# Editing a nanobody against a response regulator

The target is a response regulator from Desulfobulbaceae, possibly a single domain of it: MLKILVVDDDAANCLLLRAHLENYGKSEIADNGEEALEAVKHSLDIGEPYDLICLDIMMPMMDGNETLRNIRDMEEDAKNSGISQSPSKIIMTTALGDIKTVFESYDNLCDAYLQKPIKKAALLKALVELKLIHNANKPQTK

The starting nanobody, numbered sequentially rather than by an antibody scheme: EVQLVESGGGVVQPGGSLRLSCVASRIISSDTMFAWYRQTPGNQRDWLATIINETYTVYADSVKGRFTVSRDNAKNTVYLQMNSLRPEDTALYYCRDVNTMYWGQGTLVTVSS

The two are predicted to dock like this:
Amino acid sequence: MLKILVVDDDAANCLLLRAHLENYGKSEIADNGEEALEAVKHSLDIGEPYDLICLDIMMPMMDGNETLRNIRDMEEDAKNSGISQSPSKIIMTTALGDIKTVFESYDNLCDAYLQKPIKKAALLKALVELKLIHNANKPQTK
Amino acid sequence: EVQLVESGGGVVQPGGSLRLSCVASRIISSDTMFAWYRQTPGNQRDWLATIINETYTVYADSVKGRFTVSRDNAKNTVYLQMNSLRPEDTALYYCRDVNTMYWGQGTLVTVSS
């Protein structure tokens, strides 16, 4: 069972992702970048790093790219200190109208992008390709 | 598991055109996002264009109006039509399934007189 963090300031997106992921792991929610960084720091401090982070790119105050960079910095510090060995897989999520801005500002620190609203099939395909779940008969048909 | 194979690169004169192809090893859905990037030696990959579904495309300002991305889902193929090529467009061109980590091996485009 995966340890999952969903970061999005829109509660409907968080609920959608939690529902899509309910059979694969426990989804914790952060509704902004600062909460996400606190959650990641805590997970590293207790030796239970997240397997998956779904991170909204367009958030107020600290956007997803800044959040992504800070998460990767914390993971590198933890690796160098012997606390954690593997970086989280990070899927960045974005609204359709924001895609140009996202790719123009792209930071190659994430593992995948998905467009909102996130379809279950697209998410599960990404999880299989990131090797987070087995190819469990491709249950993306609903 | 997904393999992407780029092709169609070559040597072309300034002002010329090339069409690059990117073939995916398995069926792509209409919702799969694909992007094209290019890379010159010693530099990071530059994003050029993204296509999601059959109706939504976006381009970097450096190629807008000259490059067109398209897809043929029946052939598991994404295309990059490059027109009005300039020597600055000389690079290794990559496609990417941006819903995952997978990159192709790249196809070389050389624009020289």
């Amino acid at each position: 069972m995966l340890k999952i963090l969903v970061v999005d300031d829109d509660a409907a997106n968080c609920l959608l992702l939690r529902a899509h992921l309910e059979n694969y792991g426990k989804s914790e929610i952060a509704d902004n970048g600062e909460e996400a960084l606190e959650a990641v720091k805590h997970s590293l401090d207790i030796g239970e790093p997240y397997d998956l982070i779904c991170l909204d790119i367009m958030m107020p105050m600290m956007d997803g790219n800044e959040t992504l960079r800070n998460i990767r910095d914390m993971e590198e510090d933890a690796k160098n200190s012997g606390i954690s060995q593997s970086p989280s897989k990070i899927i960045m999520t974005t609204a359709l109208g924001d895609i140009k801005t996202v790719f123009e500002s792209y930071d190659n620190l994430c593992d995948a992008y998905l467009q909102k609203p996130i379809k279950k099939a697209a998410l599960l395909k990404a999880l299989v390709e990131l090797k987070l779940i087995h190819n469990a008969n491709k249950p993306q048909t609903k | 598991e997904v393999q992407l194979v780029e092709s169609g690169g070559g040597v072309v004169q300034p002002g010329g055109s090339l069409r690059l192809s990117c073939v995916a090893s398995r069926i792509i859905s209409s919702d799969t996002m694909f992007a094209w990037y290019r890379q010159t030696p010693g530099n990071q990959r530059d994003w050029l264009a993204t296509i999601i579904n059959e109706t939504y495309t976006v381009y970097a300002d450096s190629v807008k109006g000259r490059f067109t991305v398209s897809r043929d889902n029946a052939k598991n193929t994404v295309y990059l039509q490059m027109n009005s090529l300039r020597p600055e467009d000389t690079a290794l061109y990559y496609c990417r399934d941006v819903n995952t980590m997978y990159w192709g091996q790249g196809t070389l485009v050389t624009v020289s007189s």

Every structure and binding outcome here is a prediction, with no experimental measurement behind it.

1. The first mutant has phenylalanine in place of Val58, a CDR2 residue that only grazes the target's Ile99 and Lys100. What this does to predicted binding, relative to the starting design, is essentially nothing. The ring rests against Ile99, and the binder's Ile52 reaches the target's Gln115, but the added contact brings no clear benefit. The starting design remains the reference, the best design so far, on which each mutant is built.

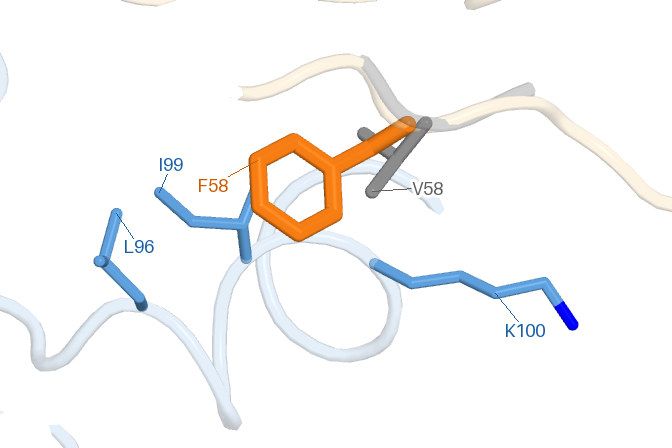
Phenylalanine in place of Val58, with the old side chain gray, the new one orange and the target's Leu96, Ile99 and Lys100 blue. These views use one predicted model apiece and draw its polar contacts as dashes; the text counts only contacts that most of the models share.

2. In CDR1, Asp31 lies against the target's Lys119 and forms a salt bridge with it. Consider phenylalanine in its place, which tends to leave predicted binding alone. The charge pair is gone, and the ring settles on the target's Ala122. A new nonpolar contact may roughly repay the lost electrostatic one. Asp31 stays.

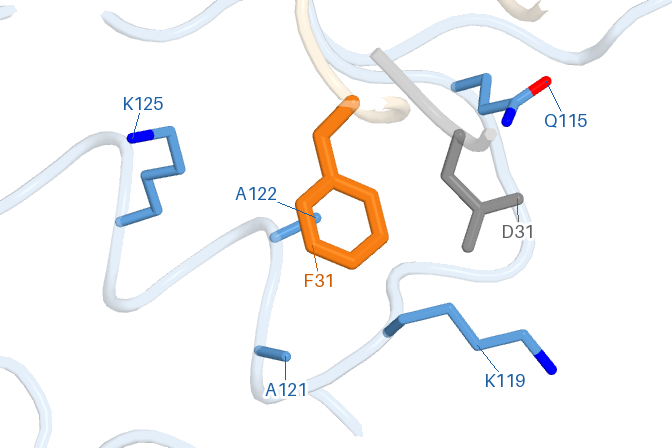
Phenylalanine in place of Asp31, near the target's Lys119 and Ala122.

3. Next comes alanine in place of Val98, a CDR3 residue that touches the target's Phe103 and shares a backbone-to-backbone hydrogen bond with its Tyr113. The predicted grip on the target tightens. Alanine keeps both interactions, and the binder's Met33 now meets Phe103 too. Valine's branched side chain may be a little bulky here, with a lone methyl group letting the surfaces fit more closely. This mutant becomes the reference.

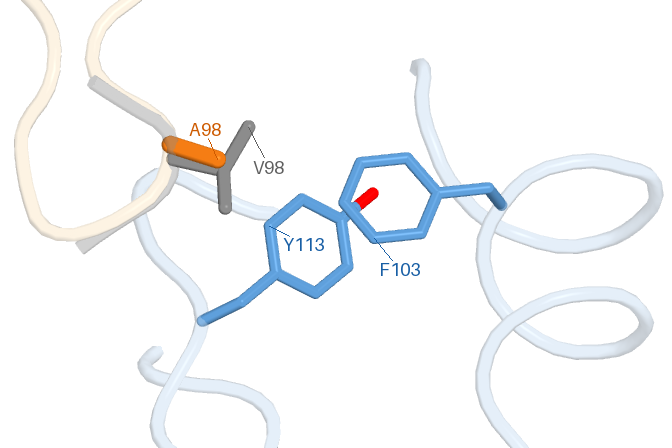
Alanine in place of Val98, beside the target's Phe103 and Tyr113.

4. This mutant carries serine in place of Tyr102, whose ring in CDR3 leans on the target's Glu129. The effect on predicted binding is negligible. The short serine hardly reaches Glu129, which suggests that the ring's contact contributes little. The reference is unchanged.

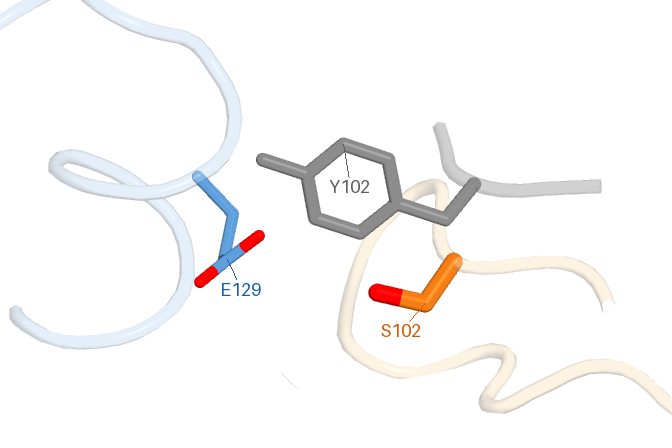
Serine in place of Tyr102, with the target's Glu129.

5. Consider leucine in place of Asp31, the binder's salt-bridge partner for the target's Lys119. This edit tends to worsen predicted binding. Leucine finds no lasting contact with the target. Phenylalanine also gave up the bridge but reached Ala122, so the likely problem is losing an interaction with nothing to replace it. Asp31 is retained.

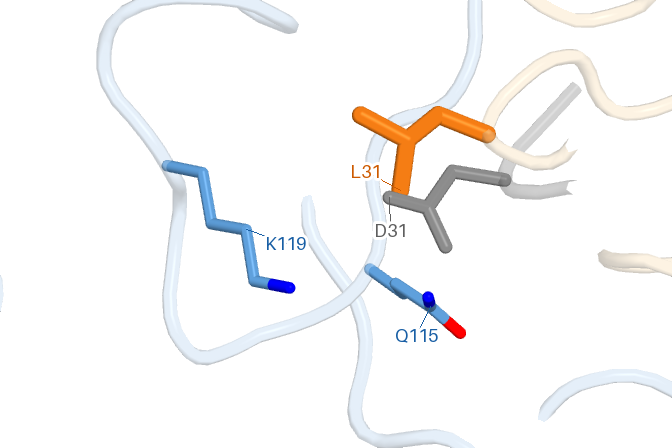
Leucine in place of Asp31, near the target's Gln115 and Lys119.

6. Two CDR2 edits come together: asparagine in place of Tyr56 and glutamate in place of Val58. The tyrosine lies against the target's Leu96 and hydrogen-bonds to its backbone, while the valine touches the target's Lys100. The modelled grip loosens. Asn56 still touches Leu96 but loses the hydrogen bond, and Glu58 sits against the target's nonpolar Ile99 without pairing with Lys100. New contacts from the binder's Ala35 to Phe103 and Ile52 to Leu96 do not make up the loss. Either edit could be responsible, and neither is kept.

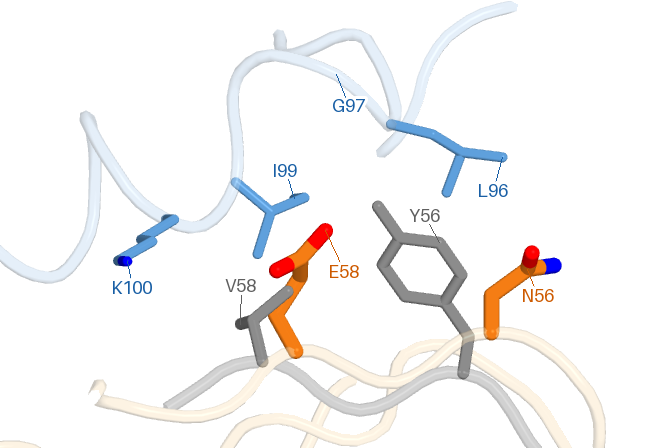
Asparagine in place of Tyr56 and glutamate in place of Val58, with the target's Leu96, Ile99 and Lys100.

7. Here threonine in place of Asp31 is paired with alanine in place of Thr50. The aspartate bridges to the target's Lys119, and Thr50, in CDR2, rests on its Ile99 and Phe103. Predicted binding falls sharply. The mutant cannot be placed on the target with confidence, so there are no new contacts to interpret. Weakening two separate parts of the interface at once may be too much, but this pair alone cannot apportion the blame. Both edits are dropped.

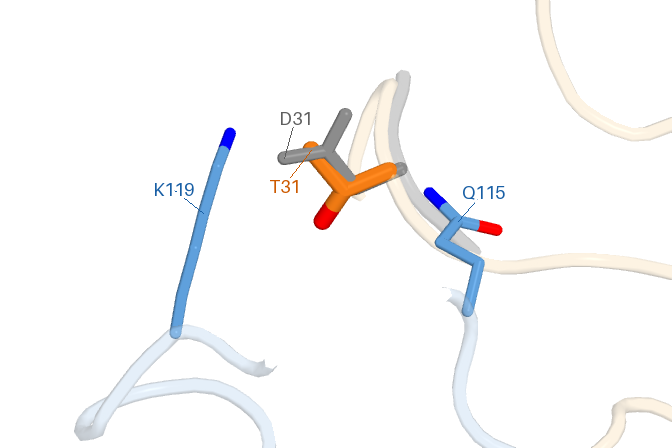
Threonine in place of Asp31, laid onto the reference's pose near the target's Gln115 and Lys119.

8. Consider phenylalanine in place of Tyr59, a CDR2 residue that just brushes the target's Lys100. Predicted binding tends to stay where it was. The new ring is equally peripheral, although the binder's Asn99 picks up a contact with the target's Leu114. The tyrosine hydroxyl seems to do little for this interface, and the reference stands.

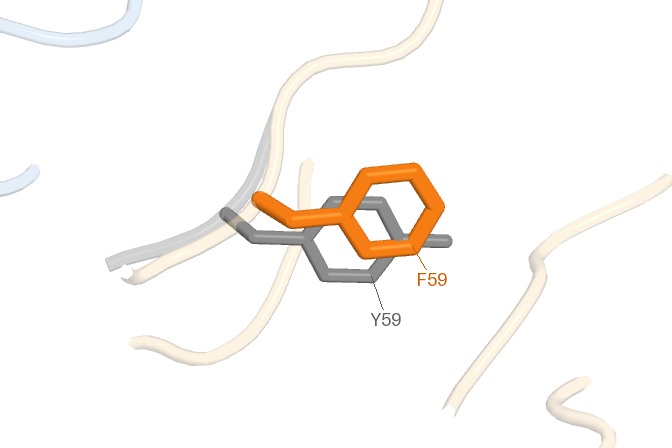
Phenylalanine in place of Tyr59, with no target residue close enough to be drawn.

9. This mutant combines valine in place of Ile52 with serine in place of Ala98. Ile52, in CDR2, touches the target's Ile99 and Gln115, while Ala98 meets Phe103 and holds the backbone hydrogen bond to Tyr113. The predicted grip neither tightens nor loosens. Val52 contacts the target's Leu96 and Ile99, and Ser98 keeps the hydrogen bond while leaning on Tyr113 instead of Phe103. Elsewhere, the binder's Ala35 meets Phe103, and its Tyr37 and Arg96 engage the target's Tyr106. Serine is probably small enough to fit, but neither edit is carried forward.

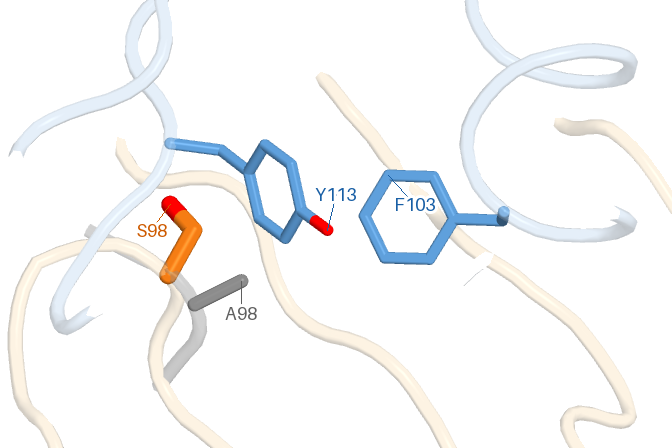
Serine in place of Ala98, beside the target's Phe103 and Tyr113.

10. The next edit is lysine in place of Arg26, a CDR1 residue that forms a salt bridge with the target's Glu129. It does essentially nothing to predicted binding. Despite keeping the positive charge, lysine makes no persistent contact, so the bridge appears dispensable. Salt bridges exposed to water often contribute little, which may be the case here. Arg26 stays.

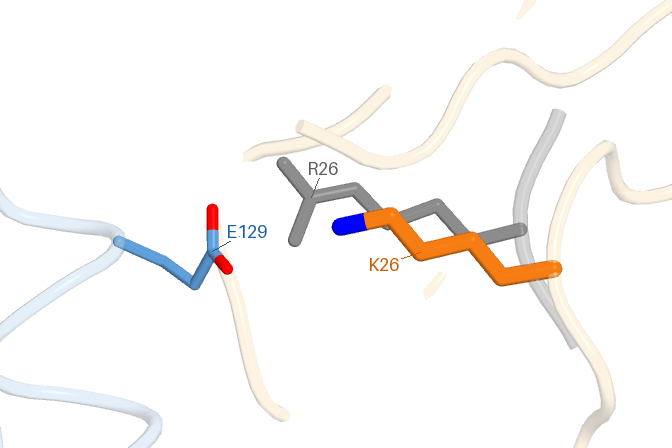
Lysine in place of Arg26, with the target's Glu129.

11. Consider tryptophan in place of Val58 together with leucine in place of Ala98. The valine touches the target's Lys100, and the alanine sits against Phe103 with its backbone bonded to Tyr113. This pair worsens predicted binding greatly, and no reliable pose emerges. Crowding at position 98 would fit the earlier gain from shrinking valine to alanine. Tryptophan is larger than the phenylalanine tolerated at 58, however, and could also be at fault. Both are discarded.

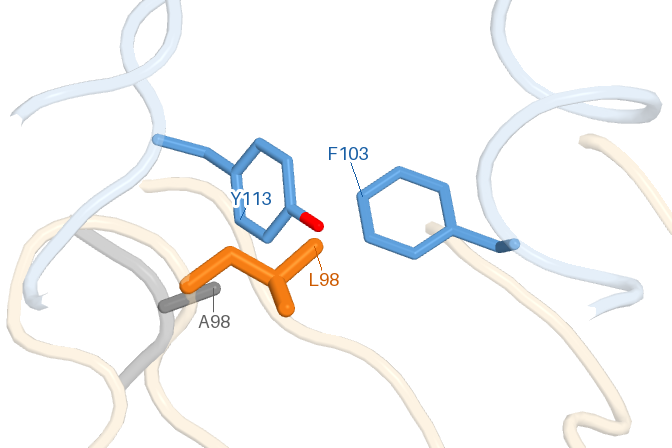
Leucine in place of Ala98, with the target's Phe103 and Tyr113.

12. With histidine in place of Tyr102, a smaller ring replaces the one lying against the target's Glu129. The modelled grip is about as firm as before. Histidine makes only glancing contact with Glu129, as serine did, again suggesting that close packing here is optional. The reference keeps its tyrosine.

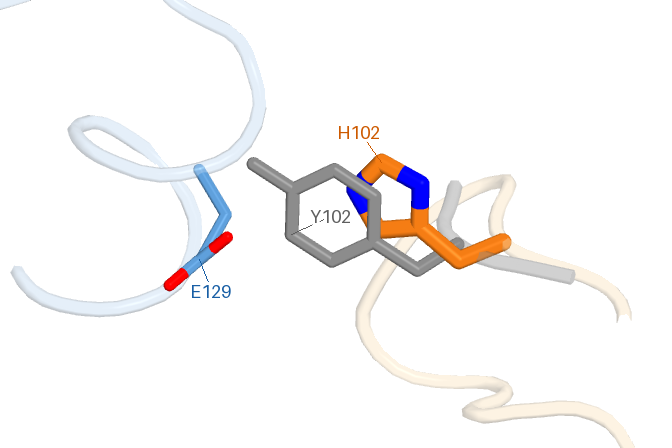
Histidine in place of Tyr102, with the target's Glu129.

13. This mutant has asparagine in place of both Thr100 and Tyr102, CDR3 residues that each touch the target's Glu129. Predicted binding hardly moves. Asn100 maintains its contact, and Asn102 hydrogen-bonds to Glu129. The binder's Arg26 loses its salt bridge to that glutamate, while its Asp97 gains one with the target's Lys125. These polar interactions seem to trade against one another with little net effect, and neither edit is adopted.

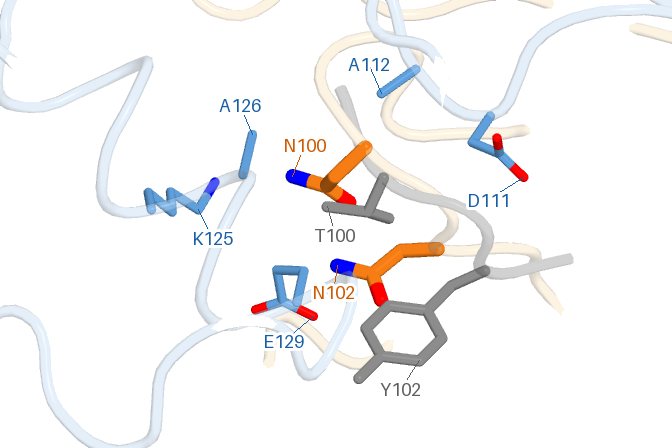
Asparagine in place of Thr100 and Tyr102, near the target's Lys125, Ala126 and Glu129.

14. Consider valine in place of Ile52 on its own, shortening the side chain that touches the target's Ile99 and Gln115. This tends to leave predicted binding alone. Valine keeps Ile99 and exchanges Gln115 for Leu96, while the binder's Asn99 gains contact with the target's Leu114. Isoleucine's extra carbon appears unnecessary, but removing it earns nothing, so the reference holds.

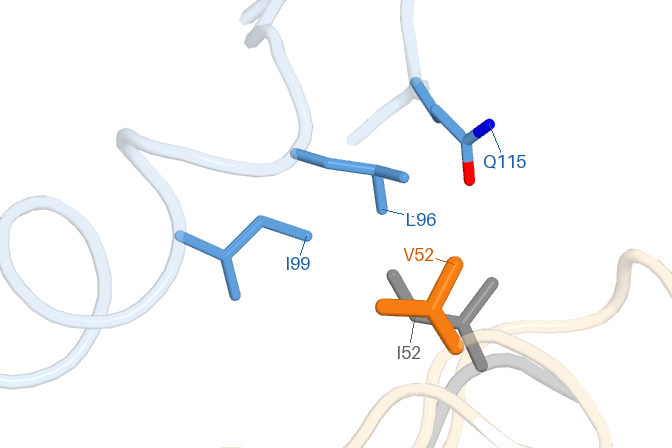
Valine in place of Ile52, among the target's Leu96, Ile99 and Gln115.

15. Arginine in place of Tyr102 puts a positive charge where the ring meets the target's Glu129. The predicted grip is no tighter and no looser. Arginine forms a salt bridge with Glu129 but also approaches the target's positively charged Lys131. Attraction and repulsion may cancel, or the position may simply matter little, as the other edits there suggest. Tyr102 stays.

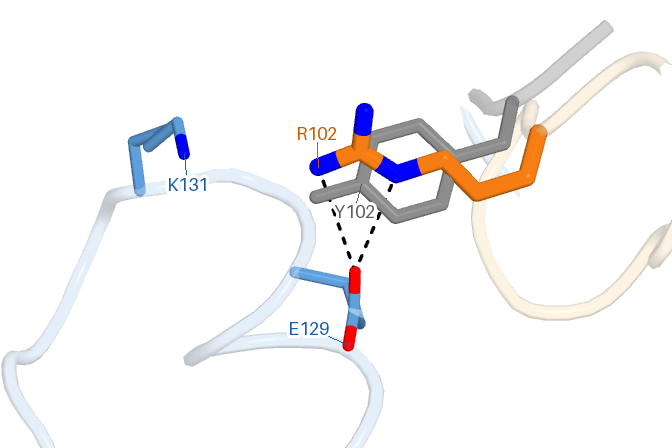
Arginine in place of Tyr102, with the target's Glu129 and Lys131.

16. Now alanine in place of Thr50 appears alone, trimming a residue that rests on the target's Ile99 and Phe103. The change in predicted binding is minimal. Ala50 retains only Phe103, but the binder's Ala35 reaches Phe103, its Ile52 reaches Leu96 and its Asp97 pairs with Lys125, perhaps compensating. The steep drop in mutant 7 therefore probably stems from threonine at 31, alone or in combination with this edit. The reference is unchanged.

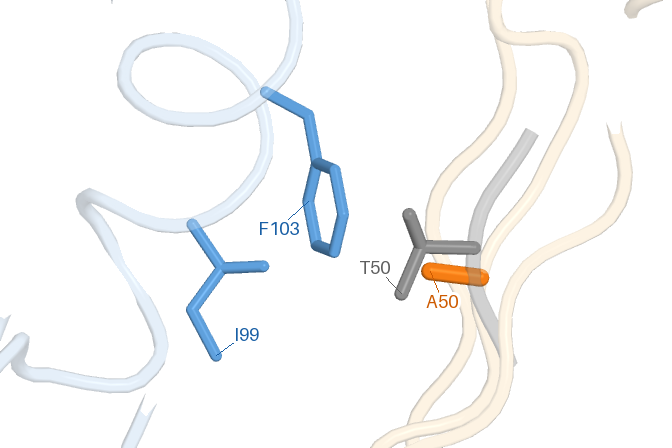
Alanine in place of Thr50, beside the target's Ile99 and Phe103.

17. Consider arginine in place of Asn99, a CDR3 residue that hydrogen-bonds to the backbone of the target's Tyr113. This tends to weaken predicted binding. Arginine stretches over the target's Leu114 and Ala122, but it forfeits the hydrogen bond and brings its charge near the target's Lys125. The binder's Met33 also loses contact with Tyr113. The missing bond and the repulsion plausibly outweigh the added packing, and Asn99 is kept.

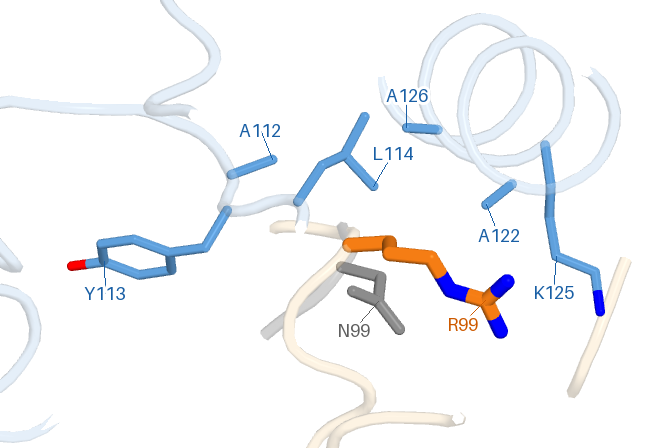
Arginine in place of Asn99, with the target's Tyr113, Leu114, Ala122 and Lys125.

18. This mutant pairs threonine in place of Ile52 with glycine in place of Met101. The isoleucine touches the target's Ile99 and Gln115, and the methionine, in CDR3, lies against its Leu130. The predicted grip tightens. Yet Thr52 only skims the target's Leu96, Ile99 and Gln115, Gly101 scarcely reaches its Asp111 and Ala112, and the binder's Met33 loses Tyr113. The contacts do not explain the gain. Less bulk or a more flexible CDR3 might help the binder settle, but neither edit can be credited separately. Both enter the new reference.

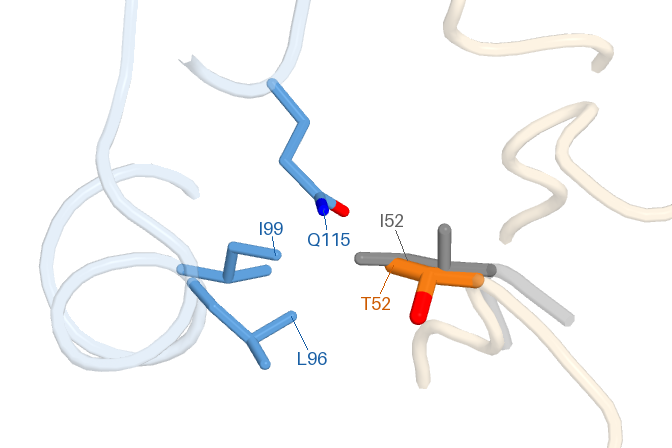
Threonine in place of Ile52, among the target's Leu96, Ile99 and Gln115.

The best design overall carries threonine in place of Ile52, alanine in place of Val98 and glycine in place of Met101. It is predicted to bind far better than the starting design, and its interface is modelled with moderate confidence.

Its sequence: EVQLVESGGGVVQPGGSLRLSCVASRIISSDTMFAWYRQTPGNQRDWLATITNETYTVYADSVKGRFTVSRDNAKNTVYLQMNSLRPEDTALYYCRDANTGYWGQGTLVTVSS

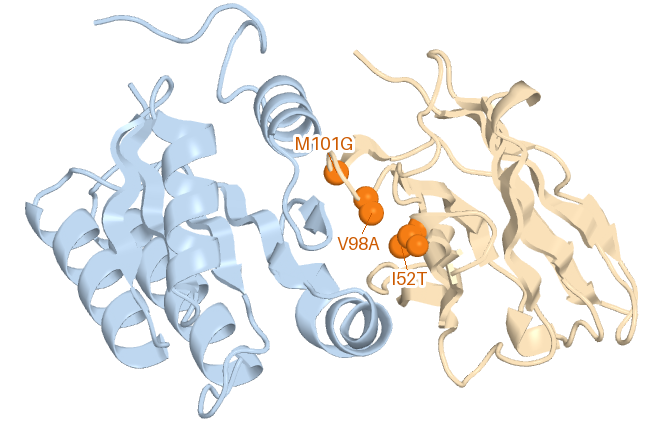
The whole final complex, with the target pale blue, the binder pale orange and the side chains that differ from the start as orange spheres.

The predictions favor a binder that covers the target's nonpolar Leu96, Ile99 and Phe103 while hydrogen-bonding to the backbone of its Tyr113. In the final model, the binder's Met33, Trp47, Thr50 and Ala98 gather around Phe103, and its Tyr56 covers Leu96 and Ile99 and bonds to the Leu96 backbone. Position 98 is best kept small, with alanine preferred, and position 99 suits a compact hydrogen-bonding side chain such as asparagine. Threonine at 52 and glycine at 101 are favored as a pair.

Around this core, the binder's Asp31 pairs with the target's Lys119, Asp61 with Lys100 and Arg96 with Asp107, while Tyr37 and Gln44 hydrogen-bond to Asp107 and Asn108. Of these binder residues, only Asp31 is varied, and the predictions favor keeping it unless its replacement finds another contact. Binder positions 26, 59 and 102 tolerate the edits tried but offer no gain. The predictions argue against arginine at 99, near the target's Lys125. Less certainly, because the evidence comes from paired edits, they also discourage bulk at 98, tryptophan or glutamate at 58, and giving up Tyr56.